Mutating a nanobody against an actinomycete Nudix hydrolase domain

Target, a Nudix hydrolase domain-containing protein from Actinomycetes: MPDVVAAVLLAGDRVALFKRSRLVTGDAGRWHCVTGYLPAGADPLDHARVELVEETGLGGDDVVLARRGDRLVRLCPRGATWQVFPFLFRTARDALELNWEHDEYRWVRPADIDELDIVPWLWDVLSAVGRPGLLLDGA

Starting nanobody (VHH): QVQLQESGGGLVQPGGSLRLSCAASGTISNINSMGWYRQAPGKERELVASIYDDEFMIYAESVEGRFTISRDNVKNTLYLQMNSLKPEDTAMYYCRDKKTGSWGQGTQVTVSS

Co-folded model of the target and the binder:
């Protein structure tokens, strides 16, 4: 059962969302944050930084950890469980270098996120790392 | 527009159980992505549990194994079964329709000896 890291990028009042590539097997074409499988024995925060570099080109000098969210537990109907380790990073750089996993990116205000065809559990990640006035209270 | 009404809150001793209900009405044809949130005095509103169309669920770490989210699509009702309640579960509990962003008015849960 692979655990997952989830990294939300924030620049000003906008979050970066990424359209999943047609080459990926899950939720292709839907918008999500940066995610990746957590290797056995790896530190979740360290691995979230690895995924950010690989998927956006932003390295350690480009991002600042703003919040480590509480872990989420995903339960599927057949009883399999996964842990999700959510993180919020701030950046001043809005030009990203995508890899093969994403077709495009957008910087989106939280109020506009629901206009996109998002991965259904994106809001759980945003809730876990967000403050109510910034990410969760989108009206 | 959807309207949401929570019920089932109350005062319970530590270790006790409660079942919350959220009746959905209005222009909703079924409950798709919905969730329970809670807010304790002086704290931010936080996720408790979510349920999705393919019946997978997400739980906050603090409630996993103790709380169970479920739904009845015929009645358009979302449920939260809360077992092994602790004083730190004391909060106002809100249901939310994630598609429309609508919130219920909340139901109070108080866990105290």
């Amino acid at each position: 059962m692979p655990d997952v890291v989830a990294a939300v990028l924030l620049a000003g009042d906008r979050v970066a969302l990424f359209k999943r590539s047609r080459l990926v097997t899950g939720d292709a074409g839907r918008w999500h944050c940066v995610t990746g499988y957590l290797p056995a024995g790896a530190d979740p925060l360290d691995h979230a930084r690895v995924e950010l570099v690989e998927e956006t080109g932003l390295g350690g000098d480009d991002v600042v950890l703003a919040r480590r969210g509480d872990r989420l537990v995903r339960l599927c109907p057949r009883g399999a469980t996964w842990q999700v380790f959510p993180f919020l990073f701030r950046t001043a750089r809005d030009a990203l270098e995508l890899n093969w996993e994403h077709d495009e990116y957008r910087w989106v205000r939280p109020a506009d996120i629901d206009e996109l065809d998002i991965v259904p559990w994106l809001w759980d990640v945003l809730s876990a790392v967000g403050r109510p006035g910034l990410l969760l209270d989108g009206a | 527009q959807v309207q949401l009404q929570e019920s089932g809150g109350g005062l319970v001793q530590p270790g006790g159980s409660l079942r919350l209900s959220c009746a959905a009405s209005g222009t909703i044809s079924n409950i798709n992505s919905m969730g329970w949130y809670r807010q304790a005095p002086g704290k931010e509103r936080e996720l408790v549990a979510s349920i999705y169309d393919d019946e997978f669920m997400i739980y906050a770490e603090s409630v996993e194994g103790r709380f169970t989210i479920s739904r009845d699509n015929v009645k358009n009702t979302l449920y939260l079964q809360m077992n092994s309640l602790k004083p730190e579960d004391t909060a106002m509990y809100y249901c939310r329709d994630k598609k429309t962003g609508s919130w219920g008015q909340g139901t109070q849960v108080t866990v105290s000896s």

Residues are numbered sequentially along each chain, not by an antibody scheme. The site included a strand running through target residues L72 to C76 and a helical stretch bearing P120, W121, W123 and D124. Nanobody residues M57 and Y59, in CDR2, paired with that strand through backbone hydrogen bonds, while framework residue E61 formed a salt bridge with target R71. All structures and binding effects described here were predicted by computation, and none was measured.

The first variant carried S50T in CDR2, where the serine had formed a hydrogen bond to target D124. It was predicted to bind worse than the starting design, and its complex could not be modelled reliably. Threonine keeps the hydroxyl but adds a methyl group, which may have crowded the site.

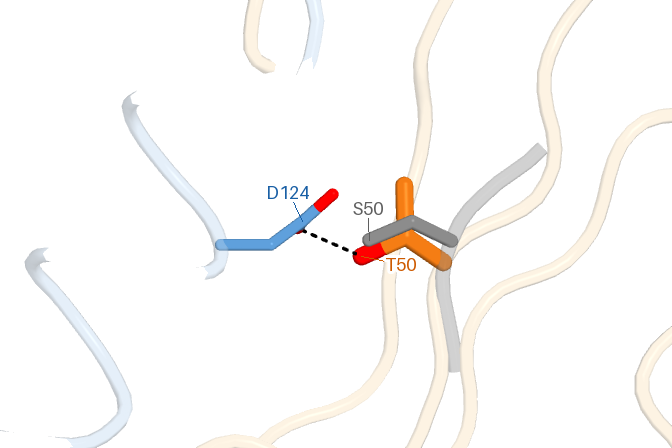
S50T is shown near target D124, with the old side chain in gray, the new one in orange and the target in blue. These views use one predicted model apiece and draw its polar contacts as dashes; some don't hold up in repeat predictions, and the text doesn't count them.

The mutation F56M replaced a CDR2 ring that lay against target R74 and W121. This variant scored level with the starting design and was not kept. The methionine still touched R74 but traded W121 for C76 and W82, suggesting that a flexible nonpolar chain could find comparable packing nearby.

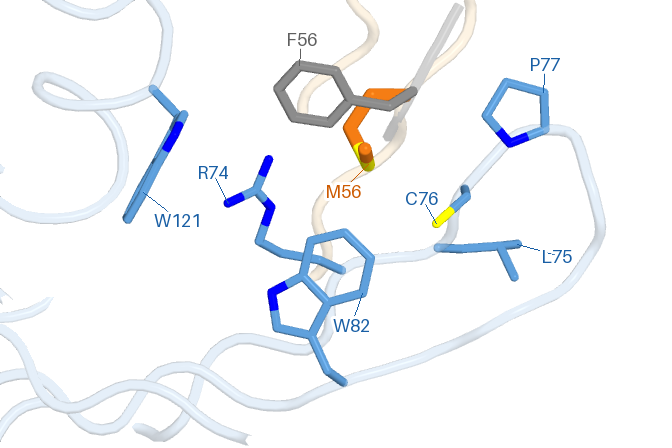
F56M is shown with target R74, L75, C76, P77, W82 and W121.

In CDR3, K98Y removed a lysine that formed a salt bridge with target D124. The variant scored below the starting design, with no dependable placement on the target. In these surroundings, tyrosine apparently did not make up for the lost charge pair.

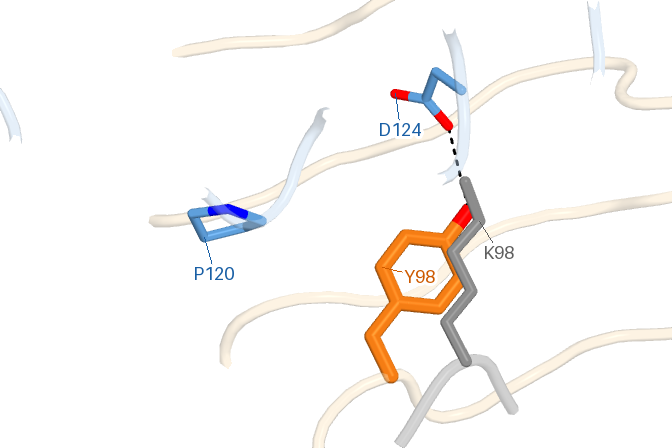
K98Y is shown with target P120 and D124.

S50H put an imidazole ring in place of the serine that bonded to target D124. Predicted binding was far worse, and the arrangement of the complex was uncertain. Histidine can donate a hydrogen bond, but it was probably too large to do so from this position.

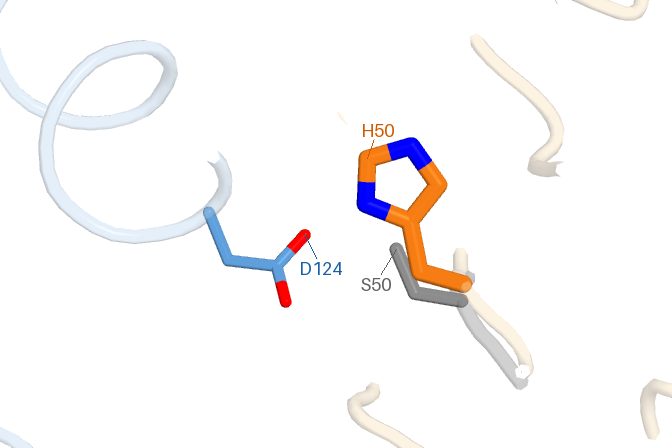
S50H is shown beside target D124.

I58L altered a CDR2 residue that sat among target L72, R74, W121 and D124. The variant scored far below the starting design and yielded no trustworthy model. Leucine differs from isoleucine only in where it branches, so shape may have mattered, but the contacts did not explain so large a loss.

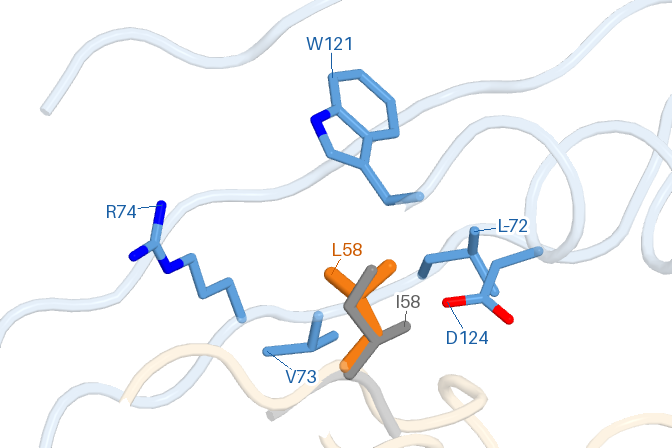
I58L is shown among target L72, V73, R74, W121 and D124.

K98R exchanged the lysine paired with target D124 for another positive residue. It was predicted to bind worse, even though the arginine kept the salt bridge and also touched target W123. The contacts offered no clear reason, and retaining the charge was evidently not enough.

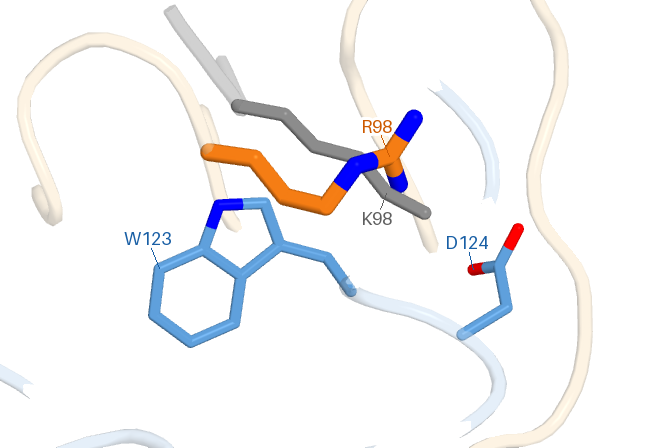
K98R is shown with target W123 and D124.

The next variant combined S50R, D54N and I58V in CDR2. The serine had bonded to target D124, the aspartate had grazed target P77, and the isoleucine had lain between the target's strand and helix. Together the mutations scored far below the starting design, and no reliable complex emerged. A long arginine at position 50 was a plausible cause, although its effect could not be separated from the others.

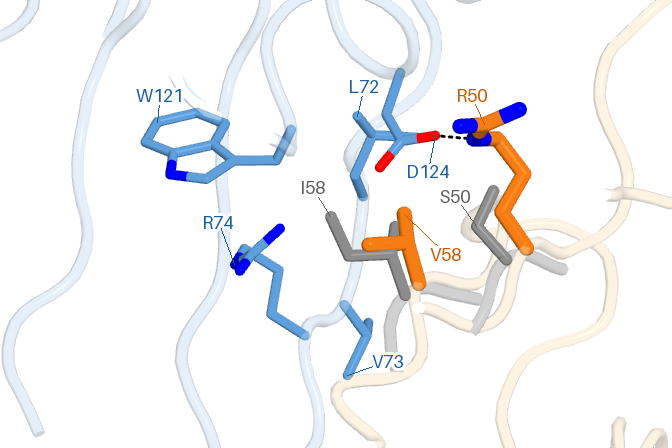
I58V and S50R are shown with target L72, V73, R74, W121 and D124.

S50N, F56Y and Y59I then changed the serine bonded to target D124, the ring against target R74 and W121, and the tyrosine whose backbone paired with target V73. This variant was predicted to bind worse, and its position on the target was unresolved. Backbone pairing does not strictly require a particular side chain, so the lost serine was the more obvious suspect, but any of the three could have contributed.

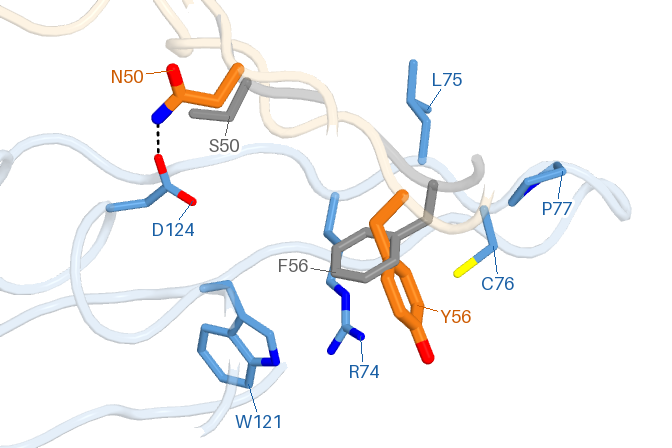
F56Y and S50N are shown with target R74, L75, C76, P77, W121 and D124.

Y52K replaced a CDR2 tyrosine that rested against target P120 and W121 and formed a hydrogen bond to D124. The result scored far below the starting design, without a credible model of the complex. Although lysine might have paired with D124, its charged tip was probably a poor match for the nonpolar proline and tryptophan rings.

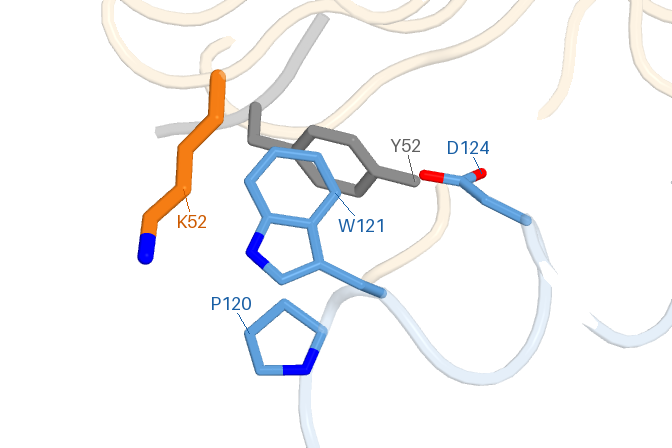
Y52K is shown with target P120, W121 and D124.

S50G removed the side chain that bonded to target D124. The variant was predicted to bind worse, and the glycine made no lasting contact with the target. Since glycine could hardly cause crowding, the serine hydroxyl itself appeared to be useful.

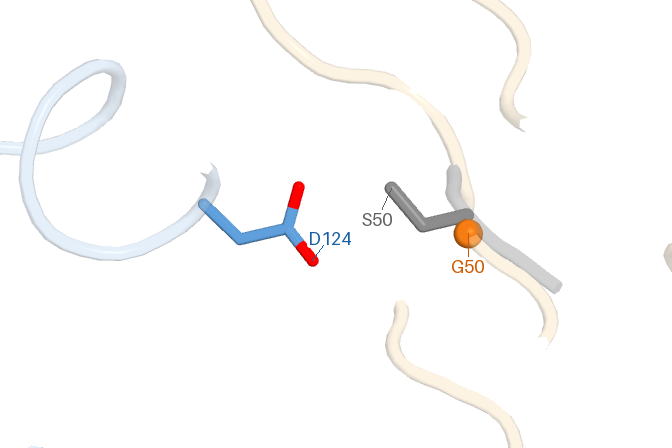
S50G is shown near target D124.

I58D introduced a negative charge where the isoleucine had touched target L72, R74, W121 and D124. It scored above the starting design and became the best design so far. The aspartate gave up L72 and W121 but formed a salt bridge with R74, while nanobody F56 gained contact with target P77. The new charge pair probably outweighed both the lost packing and the repulsion from nearby D124.

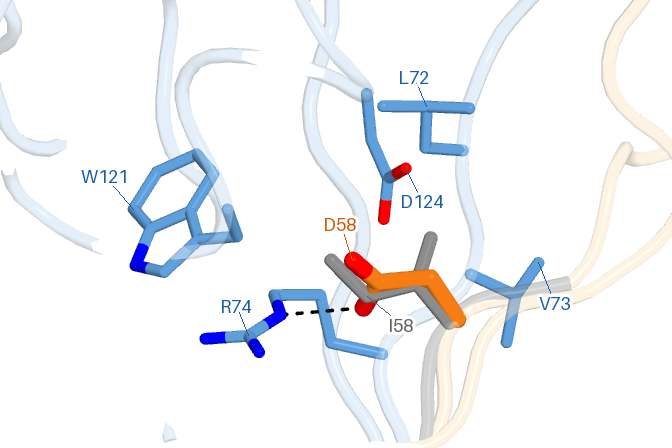
I58D is shown among target L72, V73, R74, W121 and D124.

On this background, D54A, M57S and D58E were made together. D54 had brushed target P77, M57 had met target L75 through both backbone bonding and packing, and D58 had paired with target R74. The variant was predicted to bind far worse than the best design so far and could not be placed with confidence. Serine may have left L75 uncovered, or the longer glutamate may have fitted poorly between R74 and D124, but neither was tested alone.

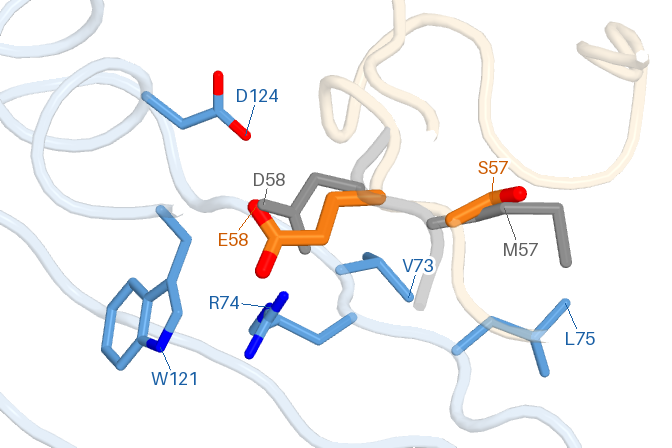
D58E and M57S are shown with target V73, R74, L75, W121 and D124, with the variant superimposed on the earlier design's pose.

S50Y, E55Y and M57F placed three aromatic rings in CDR2, replacing residues that contacted target D124, P77 and L75, respectively. This combination scored far below the best design so far, and its binding geometry was uncertain. The added bulk may have held the loop away from the target, though no single ring could be blamed.

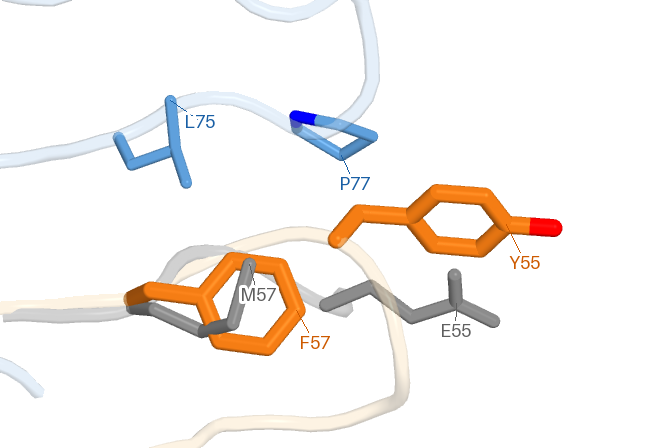
E55Y and M57F are shown with target L75 and P77, with the variant overlaid on the earlier design's pose.

E55G removed a CDR2 glutamate that lay against target P77. The variant was predicted to bind better and was carried forward, so the best design so far held I58D and E55G. The glycine only skimmed target L75 and P77, making new packing an unlikely explanation. It may instead have eased the turn of the loop or removed a charge from a nonpolar neighborhood.

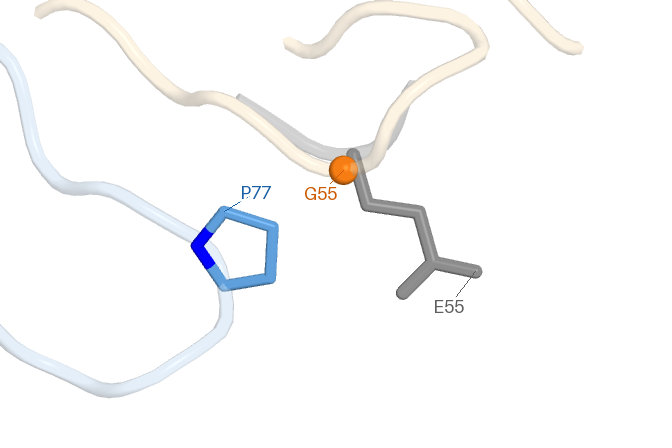
E55G is shown beside target P77.

S33N, Y52I and K98Y changed one residue in each CDR. S33 had made no persistent target contact, Y52 had covered target P120 and W121 while bonding to D124, and K98 had formed a salt bridge with D124. The variant scored above the best design so far, and all three mutations were kept.

In the new model, N33 touched target P120, I52 retained the contacts with P120 and W121, and Y98 lay against P120 and W123 while forming a hydrogen bond to D124. Nanobody R96 also reached target W123, and the backbone of nanobody L47 bonded to target S127. Nanobody D58 lost its packing against target R74 but kept the salt bridge. One likely repulsion disappeared, between nanobody E46 and target D70, and another appeared, between nanobody D53 and target D27. K98Y alone had scored below the starting design, so its effect seemed to depend on context. Perhaps the smaller I52 left room for Y98 to take over the bond to D124, but no mutation could be credited individually.

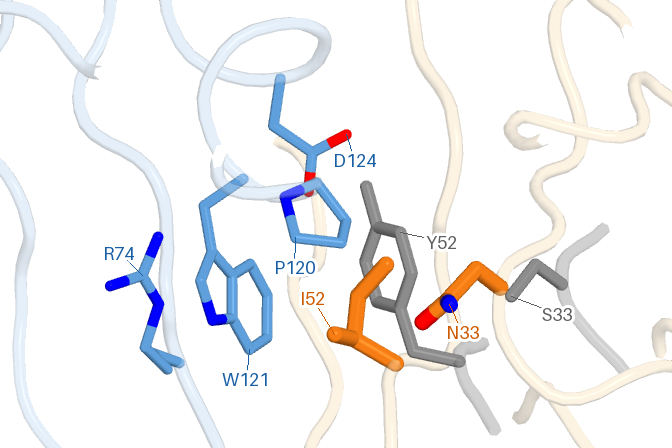
Y52I and S33N are shown with target R74, P120, W121 and D124.

Another variant combined F56M, D58V and T100S. F56 now rested on target C76, P77 and W82, D58 paired with target R74 close to D124, and T100 in CDR3 had no regular partner on the target. Predicted binding was essentially unchanged, and the mutations were not retained. M56 touched target R74, L75, C76 and W82, V58 touched L72 and D124, and S100 again made no consistent contact. Nonpolar packing and relief from repulsion by D124 may have offset the lost salt bridge.

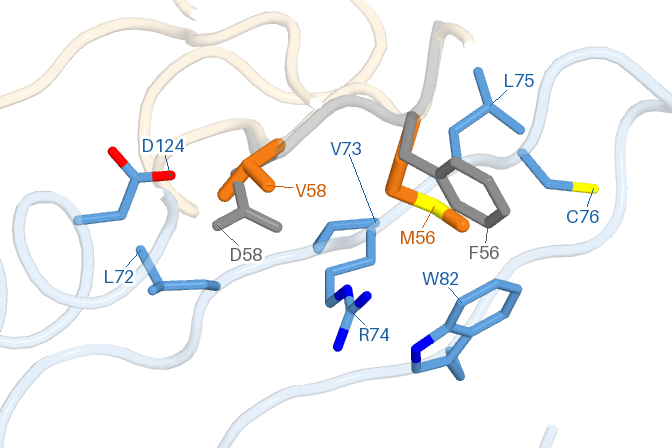
F56M and D58V are shown with target L72, V73, R74, L75, C76, W82 and D124.

N33F, D53I and M57F replaced the asparagine against target P120, the aspartate near target D27 and the methionine alongside target L75. The variant scored far below the best design so far and gave no reliable complex. Any benefit from removing the repulsion with D27 may have been overwhelmed by the bulky rings. M57F had now appeared in two much poorer variants, but never by itself.

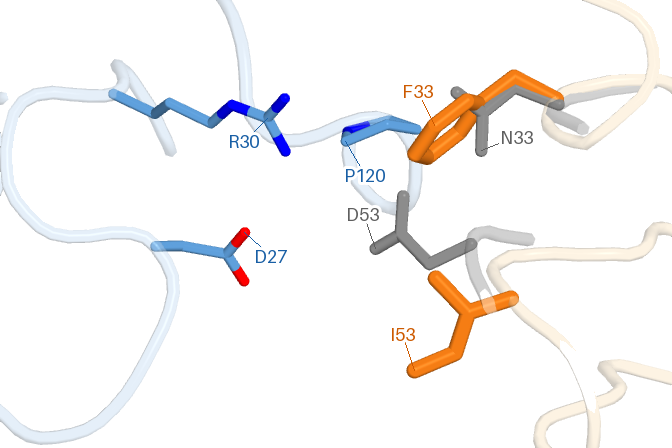
D53I and N33F are shown with target D27, R30 and P120, with the variant superimposed on the earlier design's pose.

The best design overall carried S33N, Y52I, E55G, I58D and K98Y. It was predicted to bind far better than the starting nanobody, and its interface was modelled with confidence.

Final nanobody: QVQLQESGGGLVQPGGSLRLSCAASGTISNINNMGWYRQAPGKERELVASIIDDGFMDYAESVEGRFTISRDNVKNTLYLQMNSLKPEDTAMYYCRDYKTGSWGQGTQVTVSS

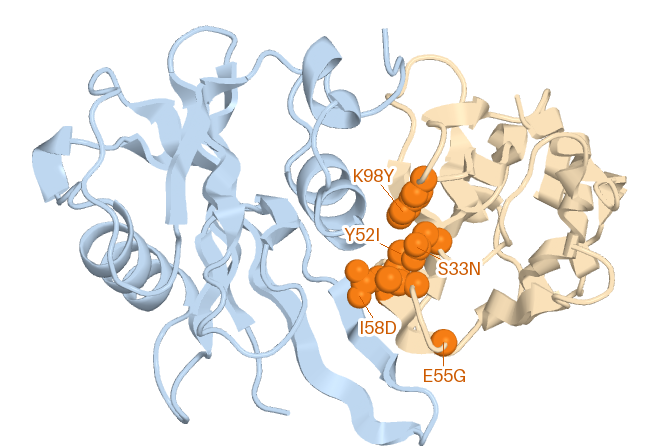
The whole final complex is shown with the target in pale blue, the nanobody in pale orange and the side chains that differ from the start as orange spheres.

Along the target's strand and the loop before it, the predictions favored a nanobody that preserved the backbone pairing of M57, Y59 and E61 with target L75, V73 and R71. They favored aspartate at position 58 to meet target R74, although valine was tolerated in one combination. Position 56 accepted phenylalanine or methionine near target C76 and W82, and glycine was preferred to glutamate at position 55.

At the target's helix, the predictions favored serine at position 50 as a small hydrogen bond donor to D124, and an uncharged, largely nonpolar residue at position 52 against P120 and W121. Position 98 worked best with a partner for D124, either the original lysine or, better, tyrosine together with N33 and I52. The changes to avoid were substitutions at position 50, lysine at 52, leucine at 58, and arginine or an unaccompanied tyrosine at 98. Replacing M57 also looked risky, although that evidence came only from combined mutations.